Redesigning a nanobody against the putative regulatory protein EV215_1929

The target, bacterial EV215_1929 or possibly one domain of it: MGVIRIGFGNIAMKNRIIAIVSPDTAPSKRLKERAKNENLLIDATNGKKTRALIITDSNHVIMSAINPETLLGRIEKGEK

The starting binder, a nanobody of 125 residues: QVQLVESGGGSVQAGGSLRLSCAASGQTSSIKYMGWFRQAPGKEREGVAALNTGSGSTYYADSVKGRFTVSLDNAKNTVYLQMNSLKPEDTALYYCAAAGLAFLRTIRPELYEYWGQGTQVTVSA

The predicted pose of the binder on its target:
Amino acid sequence: MGVIRIGFGNIAMKNRIIAIVSPDTAPSKRLKERAKNENLLIDATNGKKTRALIITDSNHVIMSAINPETLLGRIEKGEK
Amino acid sequence: QVQLVESGGGSVQAGGSLRLSCAASGQTSSIKYMGWFRQAPGKEREGVAALNTGSGSTYYADSVKGRFTVSLDNAKNTVYLQMNSLKPEDTALYYCAAAGLAFLRTIRPELYEYWGQGTQVTVSA
Repeated sequence: MGVIRIGFGNIAMKNRIIAIVSPDTAPSKRLKERAKNENLLIDATNGKKTRALIITDSNHVIMSAINPETLLGRIEKGEK
Repeated sequence: QVQLVESGGGSVQAGGSLRLSCAASGQTSSIKYMGWFRQAPGKEREGVAALNTGSGSTYYADSVKGRFTVSLDNAKNTVYLQMNSLKPEDTALYYCAAAGLAFLRTIRPELYEYWGQGTQVTVSA
């Protein structure tokens, strides 16, 4: 079971991640708003600018200050 | 801005085959995932199949595995859905969709940005 670093000492389980998206698109804004309203929004940015939203199979949305391309690279390096 | 146009829908008897096409136009270089969704009357829209346009990785709903194949012609910016061994339960309006996500390993409709108008597939017993 693999993990990735998502910033500021936080980790996420690779197998629970279903999407990584830019925070700036219309679908991304809707997903973030839904997660906030359902108390499923997790802030892992430590107050820094959100650069990615990480979507889990439990419908949580995690805000990260790590850009999407870096997060993708971390997923792919451990992928089998 | 991306536009998606589906074609290839129609009526077929159970056990038959159809091939759907979806042509993408506009700013297609931003597309990372393309996929097929369907909606039967009275049901929610559900994911059918999708692929990563770069890696070619494919994803399928369990209900269509082994029967449907998604493929891409990059030169034409066109995704296809080959549907074999069709069942009456496959009757639905089929939508093409596209997304510019960095990573996606699901076929959930709320993650897709661009949508076609749909093409009807009807499978009679």

The site centres on a hydrophobic target strand, I18, A19, I20 and V21. Around it lie I17, N15, the strand residues I55 and N59, and helical surfaces bearing P27, L31, P68, L72 and I75. The nanobody meets this site with its CDR3 loop, whose backbone hydrogen-bonds to I18 and I20. Numbering runs sequentially along each chain, without an antibody scheme. Residues from 99 upward are the binder's, and lower numbers are the target's unless stated otherwise.

All structures and binding outcomes here are computed, and none has been measured. Each variant is made from the incumbent, the best design so far, and compared with it.

What does L101→I + L104→F do to the starting design? The variant is predicted to bind more weakly. L101 rests against V21, while L104 only grazes I18 and A19. The variant has no reliable pose, so its contacts are unknown. Branching near the backbone at 101 or a bulky ring at 104 could disturb the loop, but the two cannot be separated.

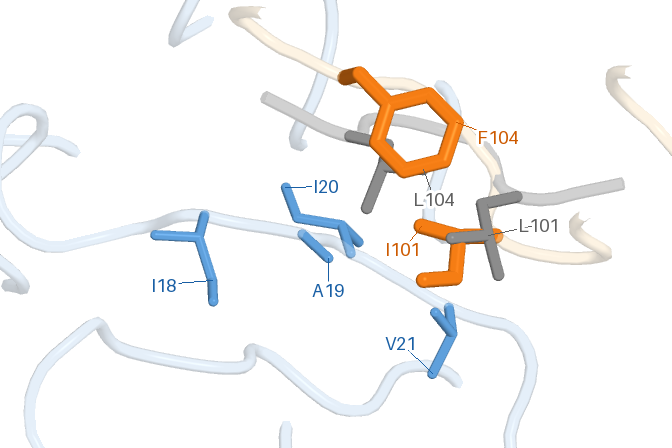
L101→I + L104→F beside target I18, A19, I20 and V21, with old side chains gray, new ones orange and target residues blue. Here and below, any dashes link polar atoms that lie close in one sampled model; only those that persist from model to model count as bonds in the text.

How does R105→T + R108→F fare? It underperforms in silico. R105 hydrogen-bonds to the backbone of K14, N15 and I17, and R108 lies against I18 and hydrogen-bonds to N59, though near the like-charged R34. Threonine lacks arginine's reach and phenylalanine has no side-chain donor, which may explain why no dependable pose emerges.

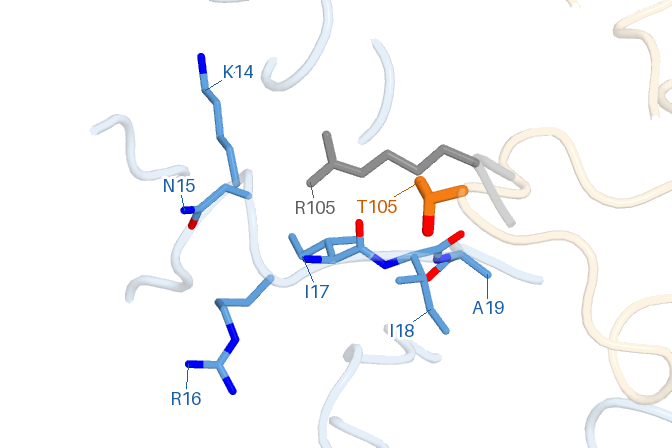
R105→T, laid onto the earlier design's pose, with target residues K14 through A19.

What about T106→I? This change is expected to hurt. T106 sits against I18, and isoleucine might seem a natural partner for that greasy side chain, yet the model cannot place the variant with confidence. The extra bulk or the missing hydroxyl may unsettle the loop.

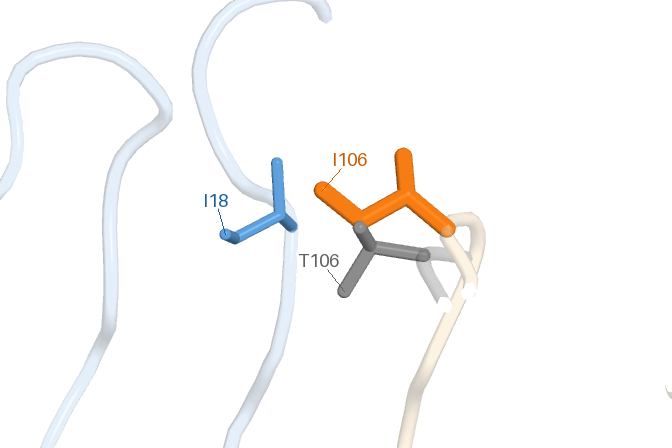
T106→I beside target I18.

What follows from R105→V + R108→F? The pair is predicted to diminish binding, and its pose is uncertain. Valine could match the hydrophobic character of I18, but neither new side chain can supply the arginines' hydrogen bonds to the backbone around N15 or to N59. The incumbent remains the starting design.

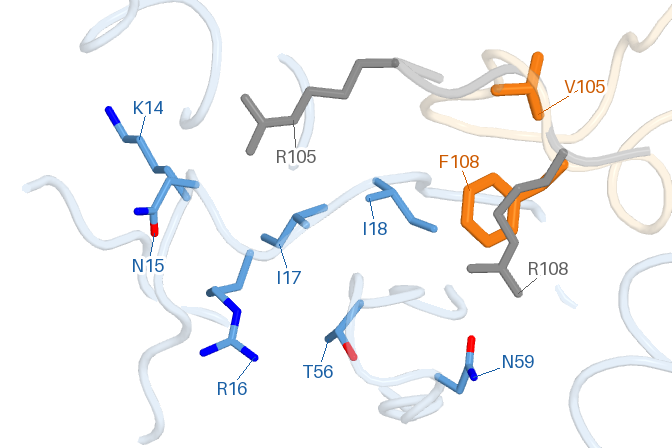
R105→V + R108→F, laid onto the earlier design's pose, with target K14 through I18, T56 and N59.

How does the complex respond to F103→R + L104→F? The changes are predicted to destabilize it. F103 nestles among I17, I18, A19, I20, L72 and I75, and its backbone pairs with I20. No trustworthy pose remains. Placing a charge in that nonpolar pocket is a likely cost, although the change at 104 may contribute.

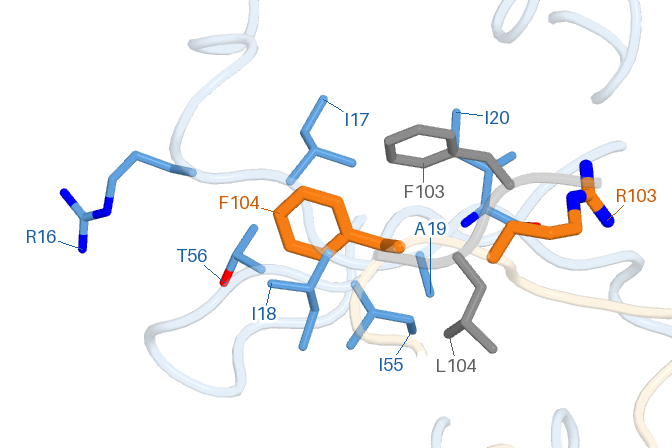
F103→R + L104→F, laid onto the earlier design's pose, with target R16 through I20, I55 and T56.

And F103→M on its own? This variant is predicted to bind more weakly, with no settled pose. Methionine keeps the position hydrophobic but replaces a broad, rigid ring with a flexible chain. The pocket between the strand and L72 and I75 therefore seems to select for shape as well as greasiness.

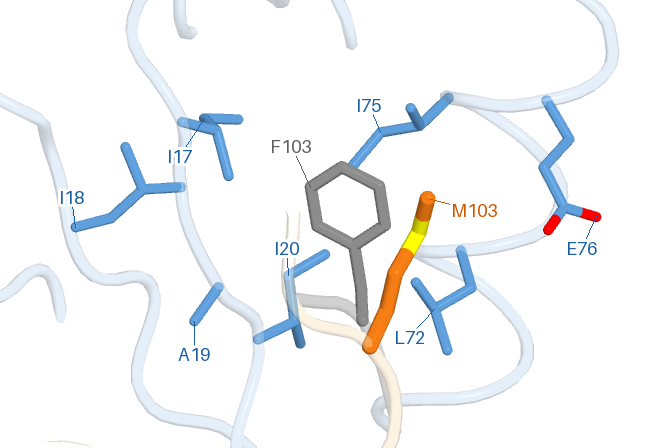
F103→M with target I17 through I20, L72, I75 and E76.

What is the effect of Y112→F? It is predicted to boost binding greatly, and the variant becomes the incumbent. Either ring only brushes P27, so direct contacts do not explain the gain. Elsewhere, T106 acquires a backbone hydrogen bond with I18. Removing the hydroxyl may let the loop settle more closely along the strand.

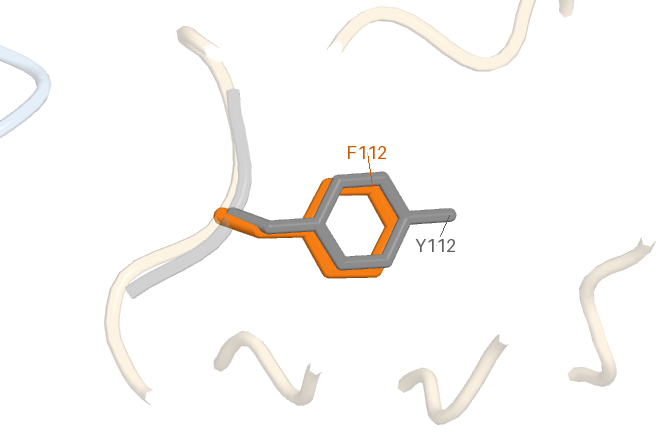
Y112→F, with no target residue close enough to be drawn.

Where does E110→G lead? It underperforms the new incumbent in silico. E110 leans on L31, whereas glycine makes only glancing contact with P27 and L31, and the backbone bond between T106 and I18 disappears. Glutamate probably offers useful packing through its carbon atoms, and glycine may also loosen the loop.

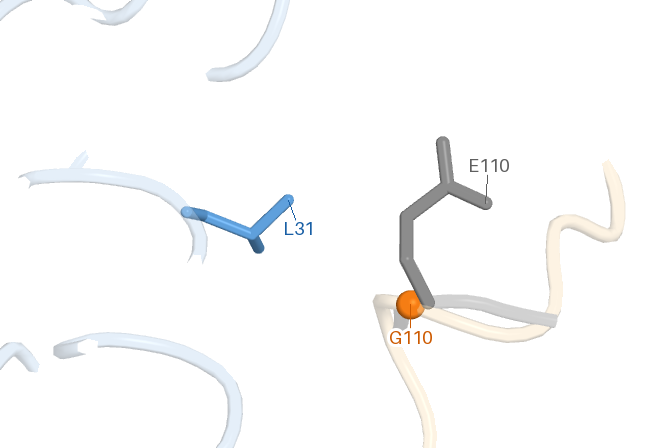
E110→G beside target L31.

What happens with L111→M + E113→M? The pair is predicted to destabilize the complex severely. In the incumbent, L111 fits against A19 and I55, and E113 against P27. The variant cannot be placed reliably. Leucine's compact shape or glutamate's charge may matter, but neither change is tested alone.

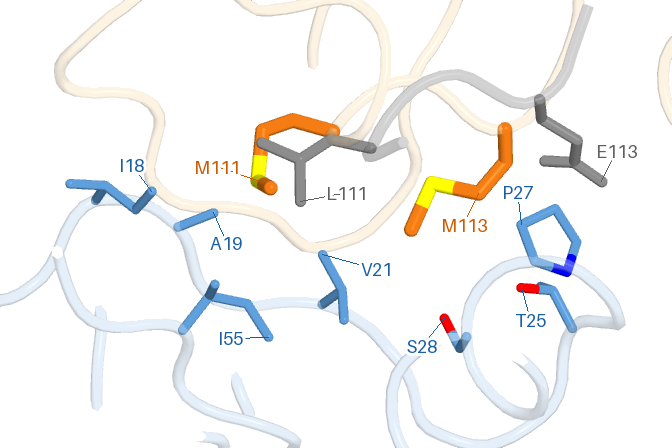
L111→M + E113→M with target I18, A19, V21, T25, P27, S28 and I55.

How does L101→M + F103→Y compare? It is predicted to bind more tightly, and both changes are carried forward. M101 still meets V21, and Y103 keeps the pocket contacts of phenylalanine and the backbone bond to I20, consistent with a preference for an aromatic ring. The binder's K32 gains a salt bridge to the target's E69, and R105 bonds to the backbone of N15. Meanwhile, R105 loses its bond to K14, T106 its backbone bond to I18, and A102 its packing against I20. The net gain cannot be assigned to either change.

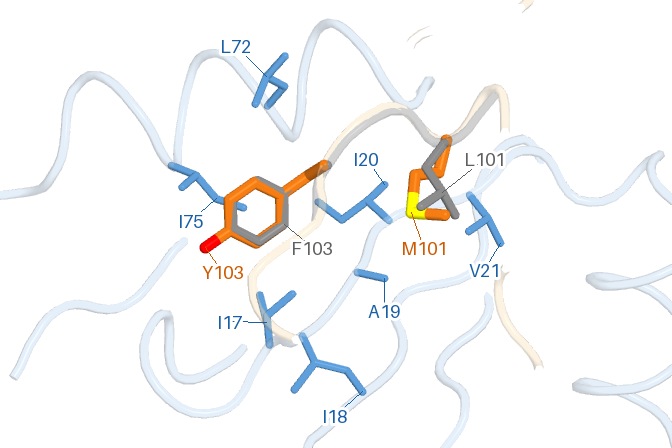
L101→M + F103→Y with target I17 through V21, L72 and I75.

What comes of T106→E + L111→F? Together they are expected to hurt. E106 stays against I18 and forms a backbone bond with it, and F111 adds I18 and L31 to leucine's contacts with A19 and I55. However, R108 no longer rests on I18, and the salt bridge from binder K32 to E69 is lost. The larger residues may displace their neighbours.

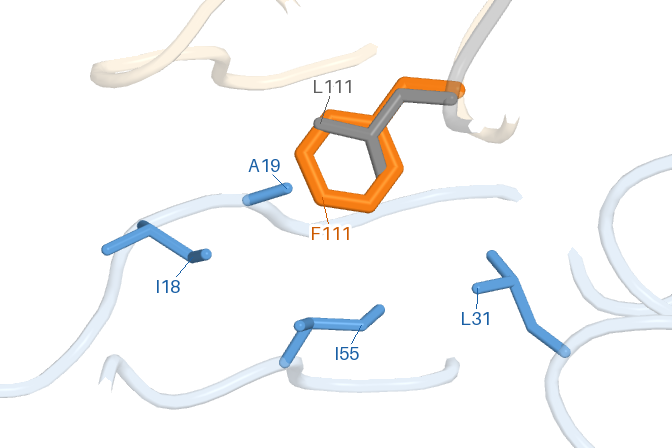
L111→F, from the paired variant, with target I18, A19, L31 and I55.

What does L111→F do by itself? The variant is predicted to bind far more weakly. The ring again touches I18, A19, L31 and I55, and binder K32 again parts from E69. Touching more of the target need not mean fitting it better, and the ring may shift the nanobody's seating. Since the pair fared less badly, T106→E appears to soften the penalty.

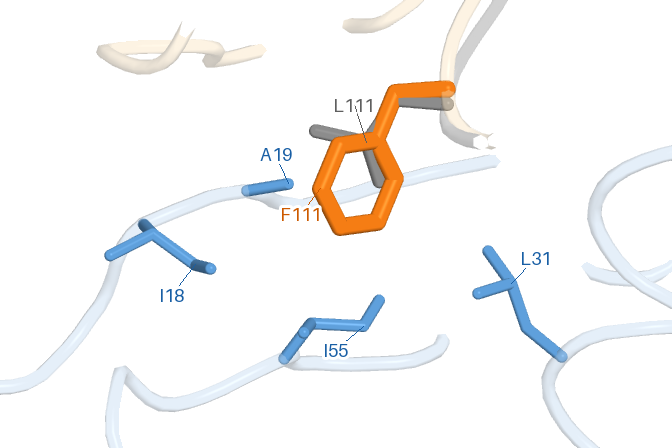
L111→F alone, with target I18, A19, L31 and I55.

How about A99→G + R105→K? This variant outperforms the incumbent in silico and replaces it. Position 99 has no consistent target contact before or after. K105 gives up arginine's bond to I17 but keeps the bond to the N15 backbone, as well as packing and backbone pairing with I18. T106 regains its own backbone bond to I18. Lysine preserves a long, positive donor and glycine may let the loop relax, but their shares of the gain are unknown.

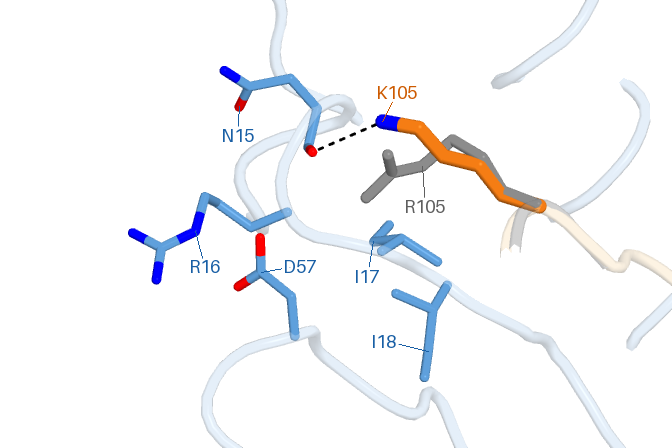
R105→K with target N15 through I18 and D57.

What does K105→L + E110→V bring? It is predicted to diminish binding sharply, and no credible pose is found. Leucine cannot donate lysine's side-chain hydrogen bond to N15, and valine is shorter than the glutamate that reaches L31. The result fits a need for a long donor at 105, although every nonconservative change there comes with another change.

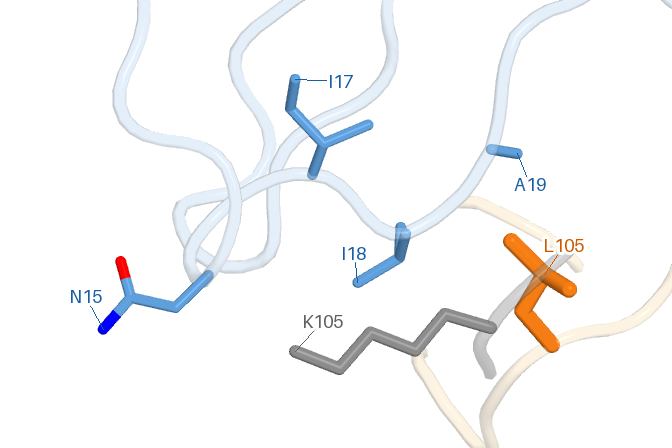
K105→L with target N15, I17, I18 and A19.

How does M101→L + R108→F perform? It underperforms by a wide margin in silico and has no secure pose. M101 now only skims I20 and V21, and leucine restores the starting residue. The likelier cost is losing R108, which both lies along I18 and bonds to N59, but phenylalanine at 108 is never tested alone.

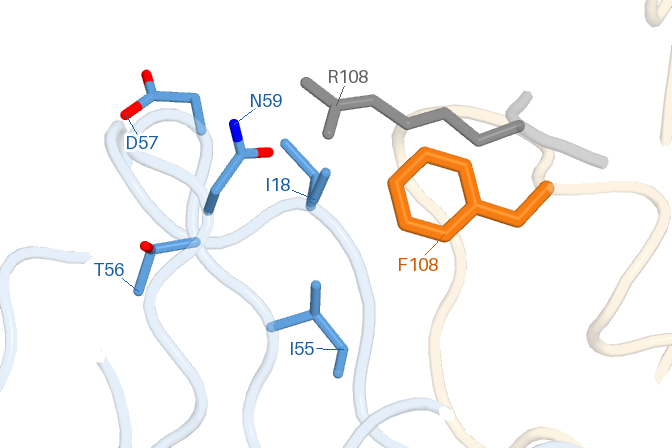
R108→F with target I18, I55, T56, D57 and N59.

What is the result of Y103→D? The change is predicted to destabilize the complex greatly, leaving the pose unresolved. Aspartate is too short to fill the ring's space among I17, I20, L72 and I75. It would also bring a charge into hydrophobic surroundings, probably compounding the loss.

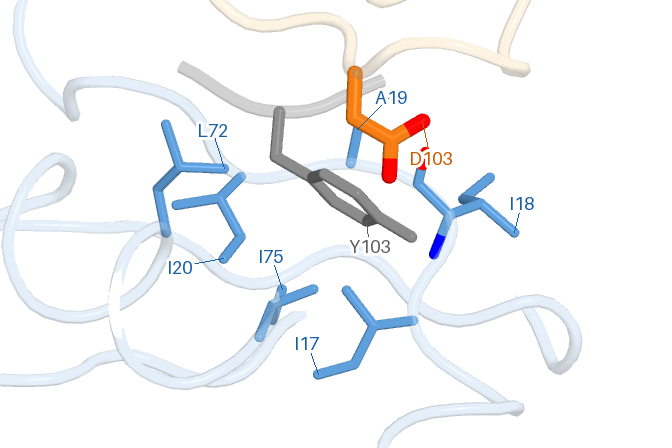
Y103→D, laid onto the earlier design's pose, with target I17 through I20, L72 and I75.

What does L104→Y do? It is expected to hurt badly. Tyrosine presses against A19, where leucine makes only light contact with I18 and A19. But T106 loses its backbone bond to I18, and L111 comes away from I55. The ring may wedge the loop off the strand, an inference that also fits both variants carrying F104.

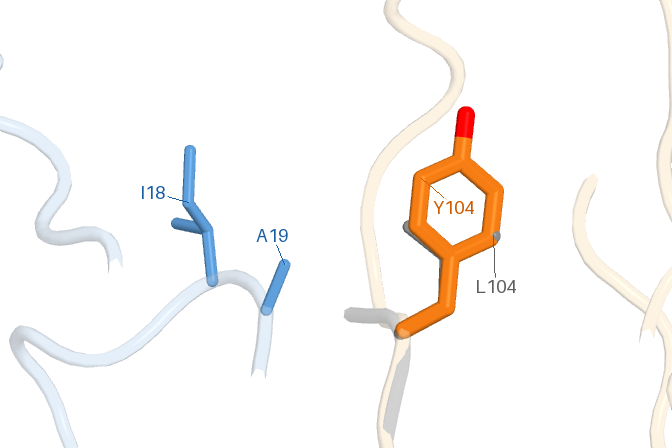
L104→Y beside target I18 and A19.

The best design overall carries A99→G + L101→M + F103→Y + R105→K + Y112→F. It is predicted to bind far more tightly than the start, with a confidently modelled interface.

Its sequence is: QVQLVESGGGSVQAGGSLRLSCAASGQTSSIKYMGWFRQAPGKEREGVAALNTGSGSTYYADSVKGRFTVSLDNAKNTVYLQMNSLKPEDTALYYCAAGGMAYLKTIRPELFEYWGQGTQVTVSA

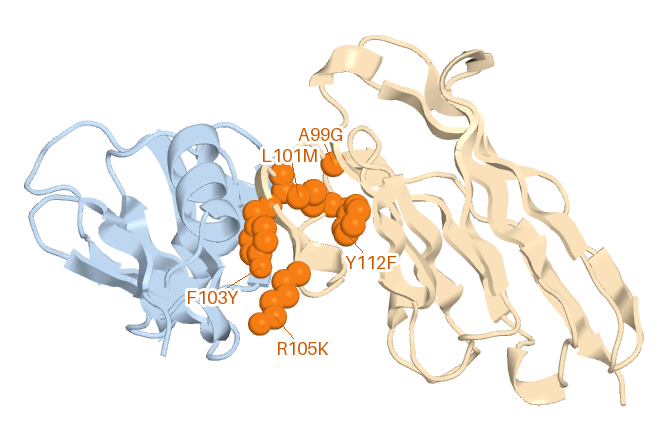
The final complex, with the target pale blue, the binder pale orange and side chains that differ from the start as orange spheres.

The predictions favor a CDR3 that lies along the target's strand, with the backbones of A102 and Y103 bonded to I20 and those of K105 and T106 to I18. Position 103 calls for an aromatic ring, phenylalanine or tyrosine, in the pocket lined by I17, I20, L72 and I75, with A102 against P68 nearby. Long, positive donors appear to suit 105 and 108, reaching the N15 backbone and N59 while flanking I18. Leucine at 111 covers A19 and I55, and glutamates at 110 and 113 rest on L31 and on T25 and P27. Phenylalanine is favored over tyrosine at 112, despite scant target contact.

The same predictions argue against charged or nonaromatic residues at 103, rings at 104 or 111, isoleucine at 106 and glycine at 110. Less certainly, they also argue against trading the donors at 105 and 108 for short or hydrophobic side chains. Although much of this site is greasy, it appears to reward a close-fitting loop more than added hydrophobic bulk.